Biochemist: A methionine stands out in this site, offering a binder both its greasy side chain and the backbone of its strand. It belongs to our target, a 3-hydroxyacyl-ACP dehydratase from Bacteroidota.

The target sequence: MLHDNLYKIDAFTNVDGKIEASLTIDAAHKIFEGHFPGQPVLPGVCMMQIFKELLEKANGQKLFMYQADSSKFLSMVDPHQTRRLNFVIDYTSTEGYIKANGILKSEDVTFLKLSNCSFKVEIN

The starting binder, a nanobody: QLQLVESGGGLVQAGGSMRLSCAASGSITNYNDGWHRQAPGKQRELVAAIIGAALIYDDSVKGRFTISRDNTKNTVYLQMNSLKVEDTAVYYCARFDDTKDPYRYWGQGTQVTVSS

Structure prediction before any mutation:
């Protein structure tokens, strides 16, 4: 999990299928030494993993992502310039399946928009 | 110790096709894989990723690029069709284990140059 490793959750609400989470990225994390020297950027796949982890927290279950209809990576997250991120997620849950949309943003900038991402509960 | 080695880059004319490979050593299952690229003077951006079974594409490459994984070869591919000059970049593969070390495993990059 990237939670409590790469990022912390400063605030979290989950009401009527709407998640609002405030996050702080650990700008000193080792990942930024390799991605990339002199130009730290939060990787897009980490944004996707954070999205999944917030849905798992809201639902209390491990999830397996199997489809995403649209992914728009609109701006780069520099962890030294953007200390706080907000992830707003709308989801519906139906008998072991979750469909969700997400927006990762700061006050002034939208970084990622996700539309119609589909998950199922991991059955092990 | 996971190692990633990209290959398949080179020079190609606009409209052409190219396939990148990312061979991984080490344990195979439950990884998420991604391709990122960095154009000269620009920041790195996600191109495509596999998260679970979901295939994720930046809108700029959707319909032209296809990411896939062959677990028997522990290799991730990026098939790039209808290449544009704007696709010129160094392409990096990355893999993370959602239980341990996120993005500690990057390849060294492979140059893709699309000429007009």

How do they meet?

Structural biologist: All the structures and binding outcomes here are computed predictions, not measurements. Numbering runs sequentially along each chain, without an antibody scheme. The binder's CDR2 loop lies against that methionine, target M65, CDR3 reaches the target's N-terminus and nearby helices, and the framework adds further contacts.

Biochemist: Is G52D, in CDR2, harmful or helpful to the complex?

Structural biologist: Very helpful, by prediction, and it becomes the best design so far. Glycine only grazes target F64 and M65. Aspartate rests against both, hydrogen-bonds to the M65 backbone and forms a salt bridge with target K52. These gains probably outweigh some packing lost around target P43 and V45.

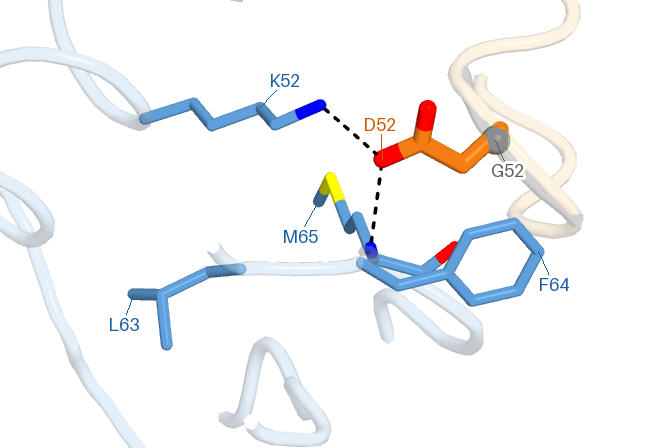
G52D beside target K52, F64 and M65, with the old side chain gray, the new one orange and target residues blue. Here and below, any dashes link polar atoms that lie close in one sampled model; only those that persist from model to model count as bonds in the text.

Biochemist: Could I56Y boost affinity on top of that?

Structural biologist: No, predicted binding falls. This CDR2 isoleucine touches target M48 and F73. Tyrosine keeps M48 but trades F73 for S71, and binder D59 loses target K72. The ring may be too bulky here.

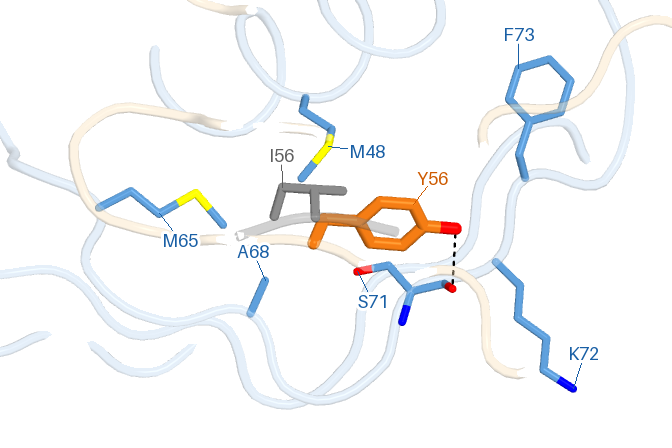
I56Y among target M48, S71, K72 and F73.

Biochemist: Does D52E weaken or strengthen the grip?

Structural biologist: It weakens the predicted grip. Glutamate keeps the salt bridge and the hydrogen bond, but stops packing against target M65 and comes close to target E122. The longer side chain may carry its charge into repulsion.

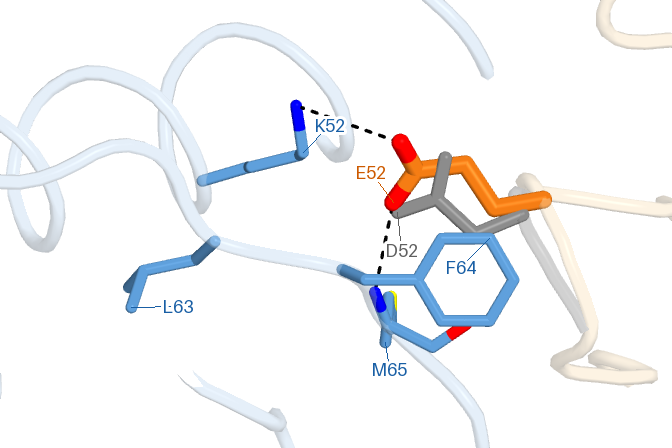
D52E near target K52, F64 and M65.

Biochemist: Do D52S, F96M and D98R together help or harm?

Structural biologist: They harm the modelled complex greatly. Serine gives up the bridge to target K52. In CDR3, methionine adds contact with target V45 and C46, while arginine loses the backbone bond to target M1. Either loss could contribute.

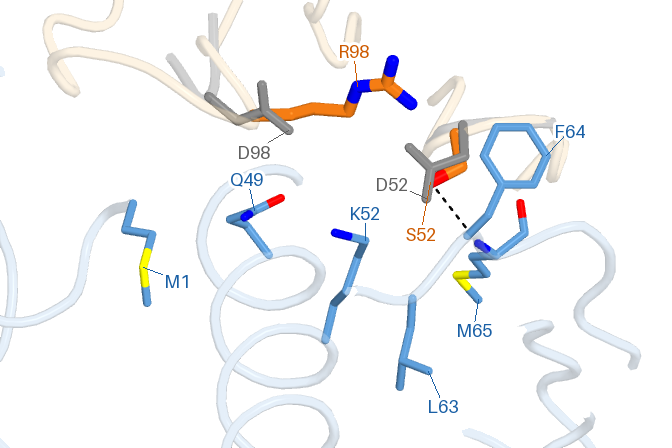
D52S and D98R with target M1, Q49, K52 and M65.

Biochemist: Could I51F, A53W and I56L improve binding?

Structural biologist: No, the prediction is far worse, and the binder has no reliable placement. The original residues fit against target M48, F73 and the stretch from F64 to Y66. Two new aromatic side chains may crowd CDR2, though no dependable contacts show it.

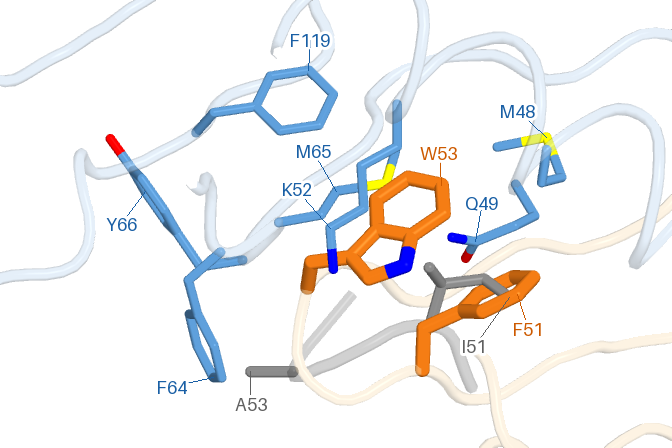
A53W and I51F, laid onto the earlier design's pose, near target M48, F64, M65 and Y66.

Biochemist: Do D52K, F96I and P102Y loosen or tighten the hold?

Structural biologist: They are predicted to loosen it sharply, again leaving the pose uncertain. Lysine where aspartate meets target K52 suggests repulsion, but the other changes both alter residues touching target L2, so the blame cannot be assigned.

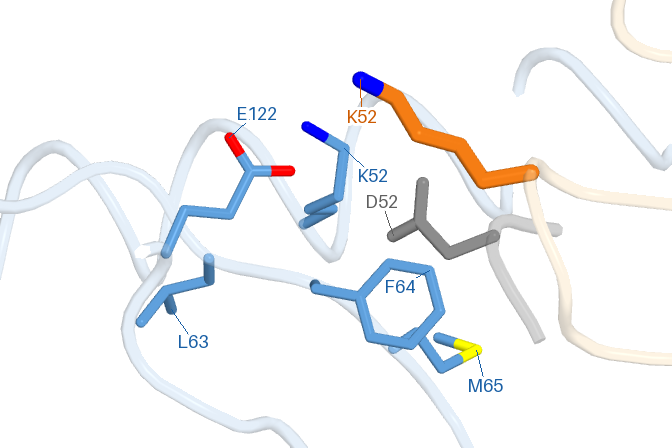
D52K with target K52, M65 and E122.

Biochemist: Is the candidate with F96L, D98L and Y103R helped or harmed?

Structural biologist: Neither; it is computed as roughly neutral and is not kept. Binder position 96 moves from target L2 and Q49 to I31, V45 and C46, while binder L98 takes up L2 and Q49. Arginine touches target K30 as tyrosine does. Gains and costs may cancel.

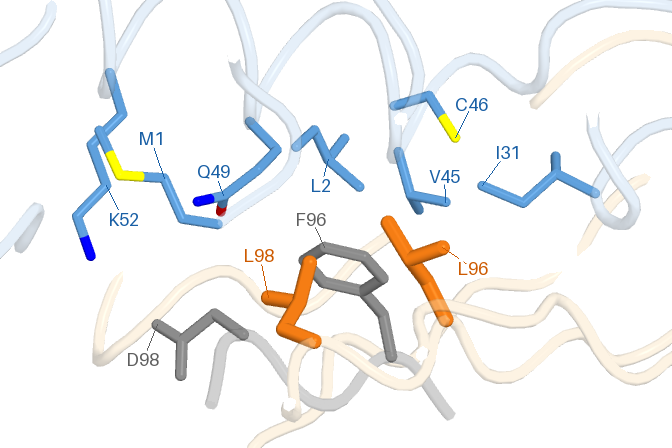
F96L and D98L among target L2, I31, V45, C46 and Q49.

Biochemist: Could A53W alone raise affinity?

Structural biologist: No, it is expected to lower it. Tryptophan keeps alanine's contacts with target F64 and Y66 and its backbone bond to M65, so the contacts don't explain the decline.

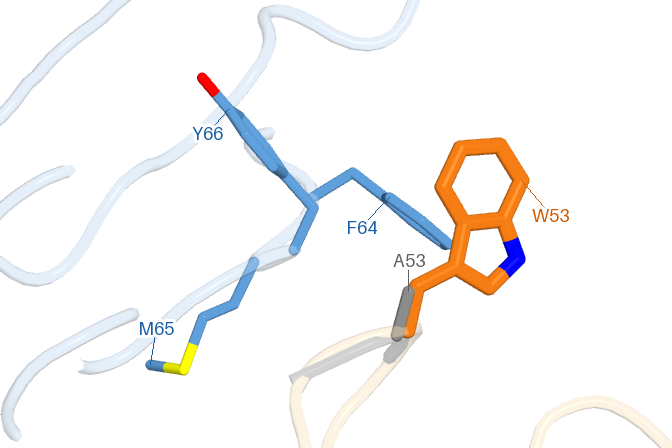
A53W against target F64, M65 and Y66.

Biochemist: What do D52Y, A54V and D58T do to the grip?

Structural biologist: They weaken it severely in the prediction. Tyrosine bonds to target Q49 but cannot form the salt bridge. Valine reaches target A68 but loses the backbone bond to M65, and threonine gives up a marginal touch on target S71 and F73. The new contacts apparently cannot replace those CDR2 bonds.

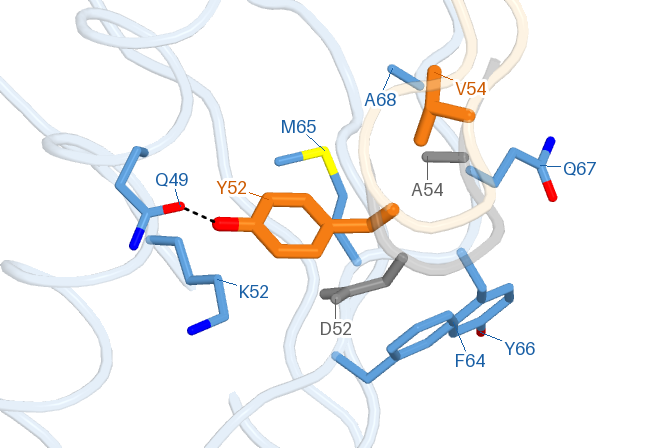
D52Y and A54V with target Q49, K52, M65 and A68.

Biochemist: Are I51Y, D52L and D98Y helpful or harmful?

Structural biologist: Very harmful, as modelled. Binder Y51 gains a hydrogen bond to target Q49, but leucine keeps none of aspartate's polar interactions. The backbone bonds from binder position 98 to target M1 and from binder A54 to target M65 also disappear.

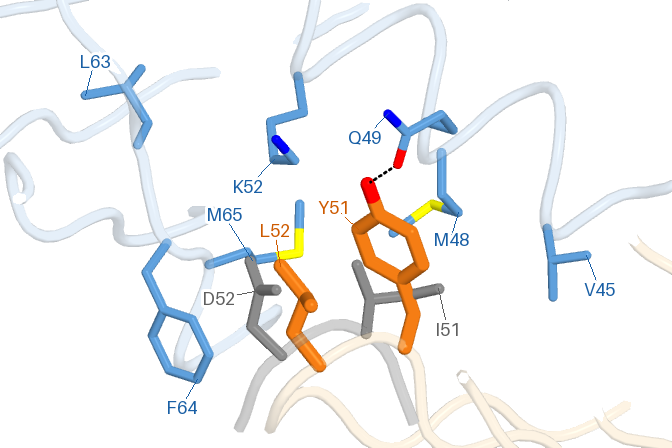
I51Y and D52L near target M48, Q49, K52 and M65.

Biochemist: Could I51G enhance binding?

Structural biologist: No, predicted binding drops steeply, with no trustworthy pose. Isoleucine covers target M48 and M65. Glycine removes that hydrophobic side chain and may also make the loop too flexible.

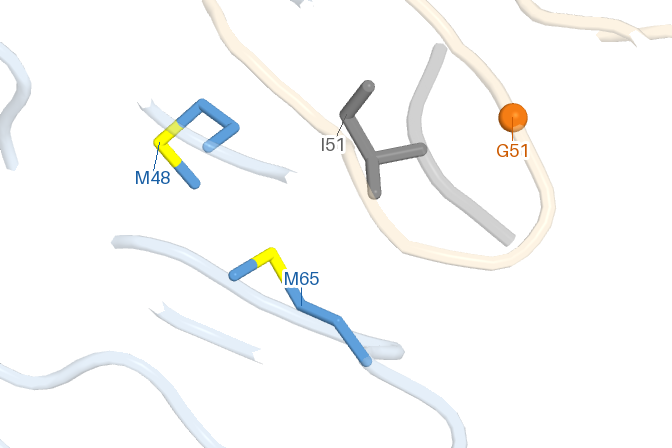
I51G beside target M48 and M65.

Biochemist: Does R104M, in CDR3, weaken or strengthen the hold?

Structural biologist: It strengthens the predicted hold and joins G52D in the best design so far. Arginine has no stable partner on the target, whereas methionine settles against target P43 and V45. An uncharged, flexible side chain plausibly suits that nonpolar patch.

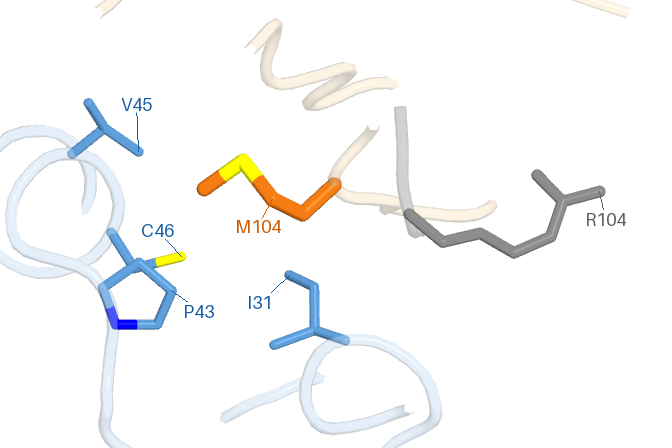
R104M near target I31, P43, V45 and C46.

Biochemist: Do A53L, A54Y and D98L harm or help that design?

Structural biologist: Neither; the prediction is about level, so they are not carried forward. Binder L53 keeps alanine's contacts, Y54 extends to target M48, A68 and S71, and L98 adds target L2. Some packing is lost elsewhere, including binder I51 on target M65. Despite the bulk, both CDR2 residues keep their backbone bonds to M65.

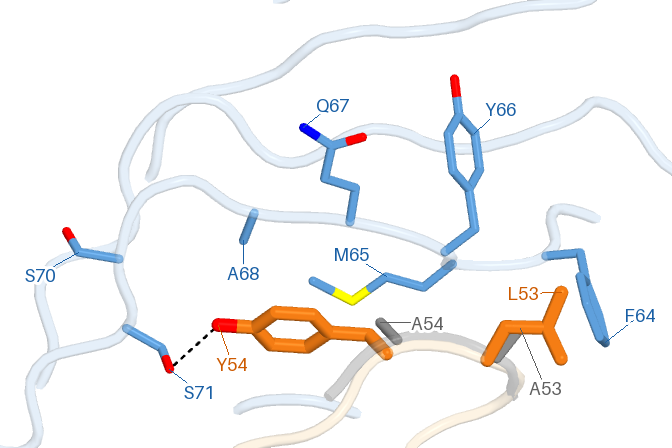
A54Y and A53L along target F64 to A68, with S71.

Biochemist: Could A54K boost affinity?

Structural biologist: No, expected binding is far weaker, and no convincing arrangement emerges. Alanine sits against target M65, Y66 and Q67. A long, charged side chain may disturb the backbone pairing there, but that is conjecture.

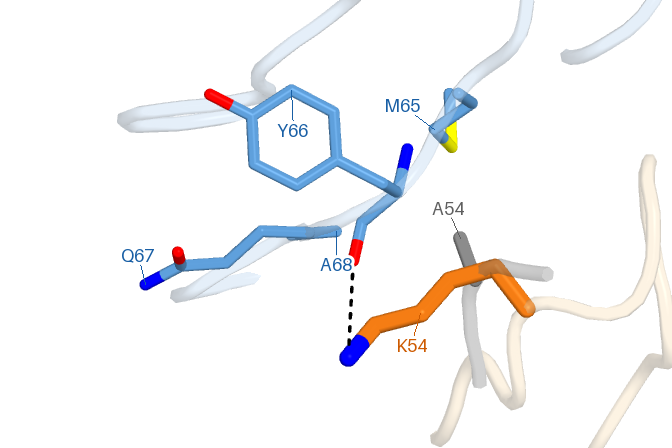
A54K beside target M65, Y66, Q67 and A68.

Biochemist: Do I56V, F96L and D98L loosen or tighten the grip?

Structural biologist: They tighten the modelled grip, and all three enter the best design so far. Valine keeps only target M48. Binder L96 retains phenylalanine's nonpolar partners but releases target Q49, which bonds to binder N32. Binder L98 gives up aspartate's hydrogen bonds and lies against target L2 and Q49. The leucines may suit this largely hydrophobic surface, but both also occur in neutral candidates, and no change is isolated.

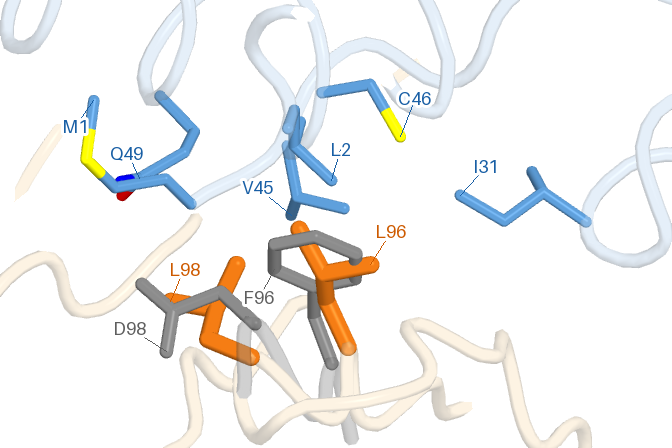
F96L and D98L with target M1, L2, I31, V45 and Q49.

Biochemist: Are A53M, A54N and L96M harmful or helpful?

Structural biologist: Strongly harmful, by prediction. Both CDR2 positions lose their backbone bonds to target M65, with asparagine bonding to the target Q67 backbone instead. Binder M96 trades target I31 for Q49. I suspect the lost pairing, although the effects cannot be separated.

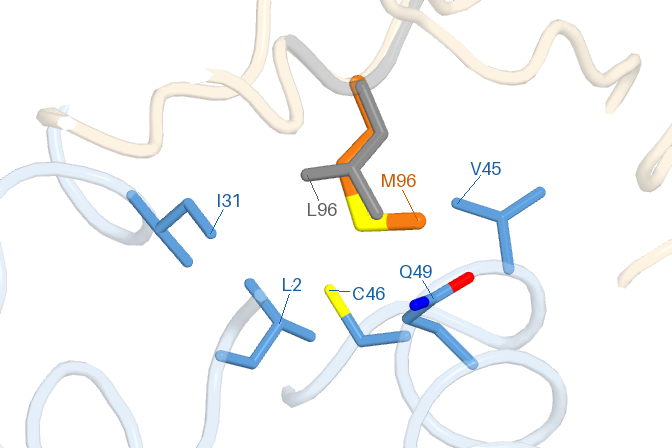
L96M among target L2, I31, V45, C46 and Q49.

Biochemist: Could Y103W increase binding?

Structural biologist: No, computed binding stays level, so tyrosine remains. Either ring leans on target K30, and the larger one finds no additional partner.

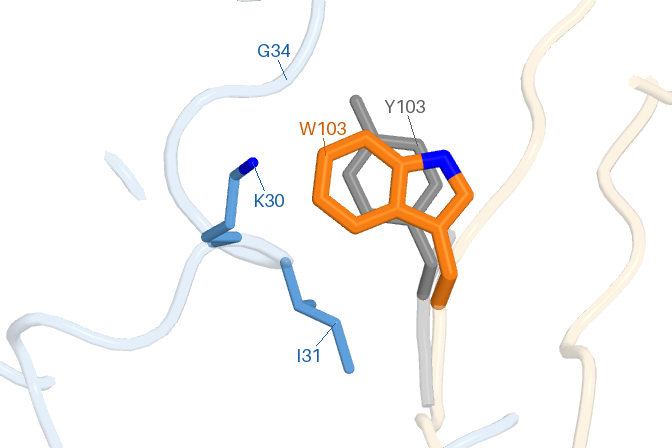
Y103W beside target K30, I31 and G34.

Biochemist: Do N32P, D52S and D101E weaken or strengthen the hold?

Structural biologist: They are predicted to weaken it. Proline removes the CDR1 hydrogen bond to target Q49, serine loses the bridge to target K52, and glutamate, though still negative, loses the bridge to target K30. Any of these could matter.

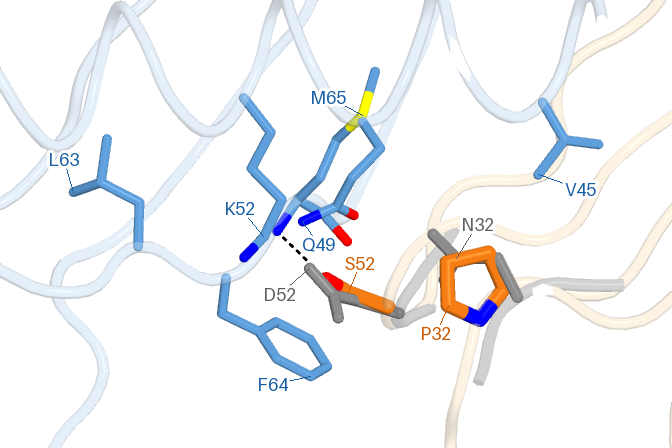
D52S and N32P with target V45, Q49, K52 and M65.

Biochemist: Does A54I help or harm the complex?

Structural biologist: It does great harm in the prediction. Isoleucine still touches target M65, Y66 and Q67, but both it and binder A53 lose their backbone bonds to M65. Branching next to the backbone may obstruct the pairing, which would fit valine losing its bond here while tyrosine keeps it.

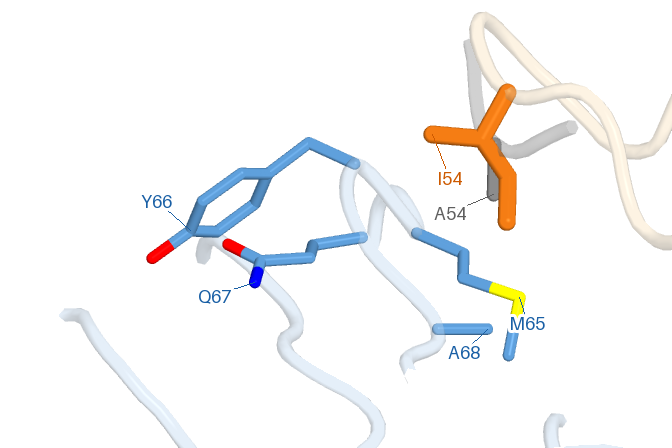
A54I against target M65, Y66, Q67 and A68.

Biochemist: Which candidate ranks highest overall?

Structural biologist: The one carrying G52D, I56V, F96L, D98L and R104M. It is predicted to bind far better than the start, with a confidently modelled interface.

Its sequence: QLQLVESGGGLVQAGGSMRLSCAASGSITNYNDGWHRQAPGKQRELVAAIIDAALVYDDSVKGRFTISRDNTKNTVYLQMNSLKVEDTAVYYCARLDLTKDPYMYWGQGTQVTVSS

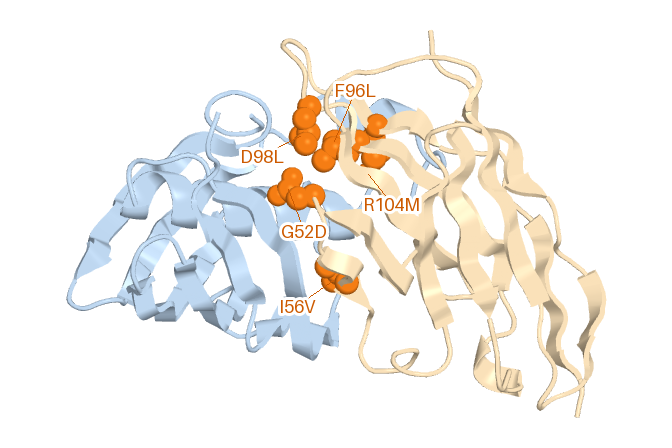
The whole final complex, with the target pale blue, the binder pale orange and side chains that differ from the start as orange spheres.

Biochemist: So what does this target want from a binder?

Structural biologist: The predictions favor a CDR2 held closely against target M65. That means a hydrophobic isoleucine at binder position 51, an aspartate at 52 to meet target K52, and backbone hydrogen bonds from 53 and 54. Alanine serves at both, although one bulkier combination is tolerated. Position 56 suits a modest aliphatic side chain against target M48.

In CDR3, they favor methionine at 104 on target P43 and V45 and, with less certain individual credit, leucines at 96 and 98 around target L2. Tyrosine and tryptophan do about equally well at 103. Polar links from binder N32 to target Q49 and from binder D101 to target K30 look worth preserving, as do the framework contacts, though none is assessed alone.

The predictions argue against replacing binder D52, even with glutamate, and against glycine at 51, tryptophan at 53, lysine or isoleucine at 54, and tyrosine at 56. Above all, they favor keeping the backbone pairing with target M65, since every candidate seen to lose it fares far worse.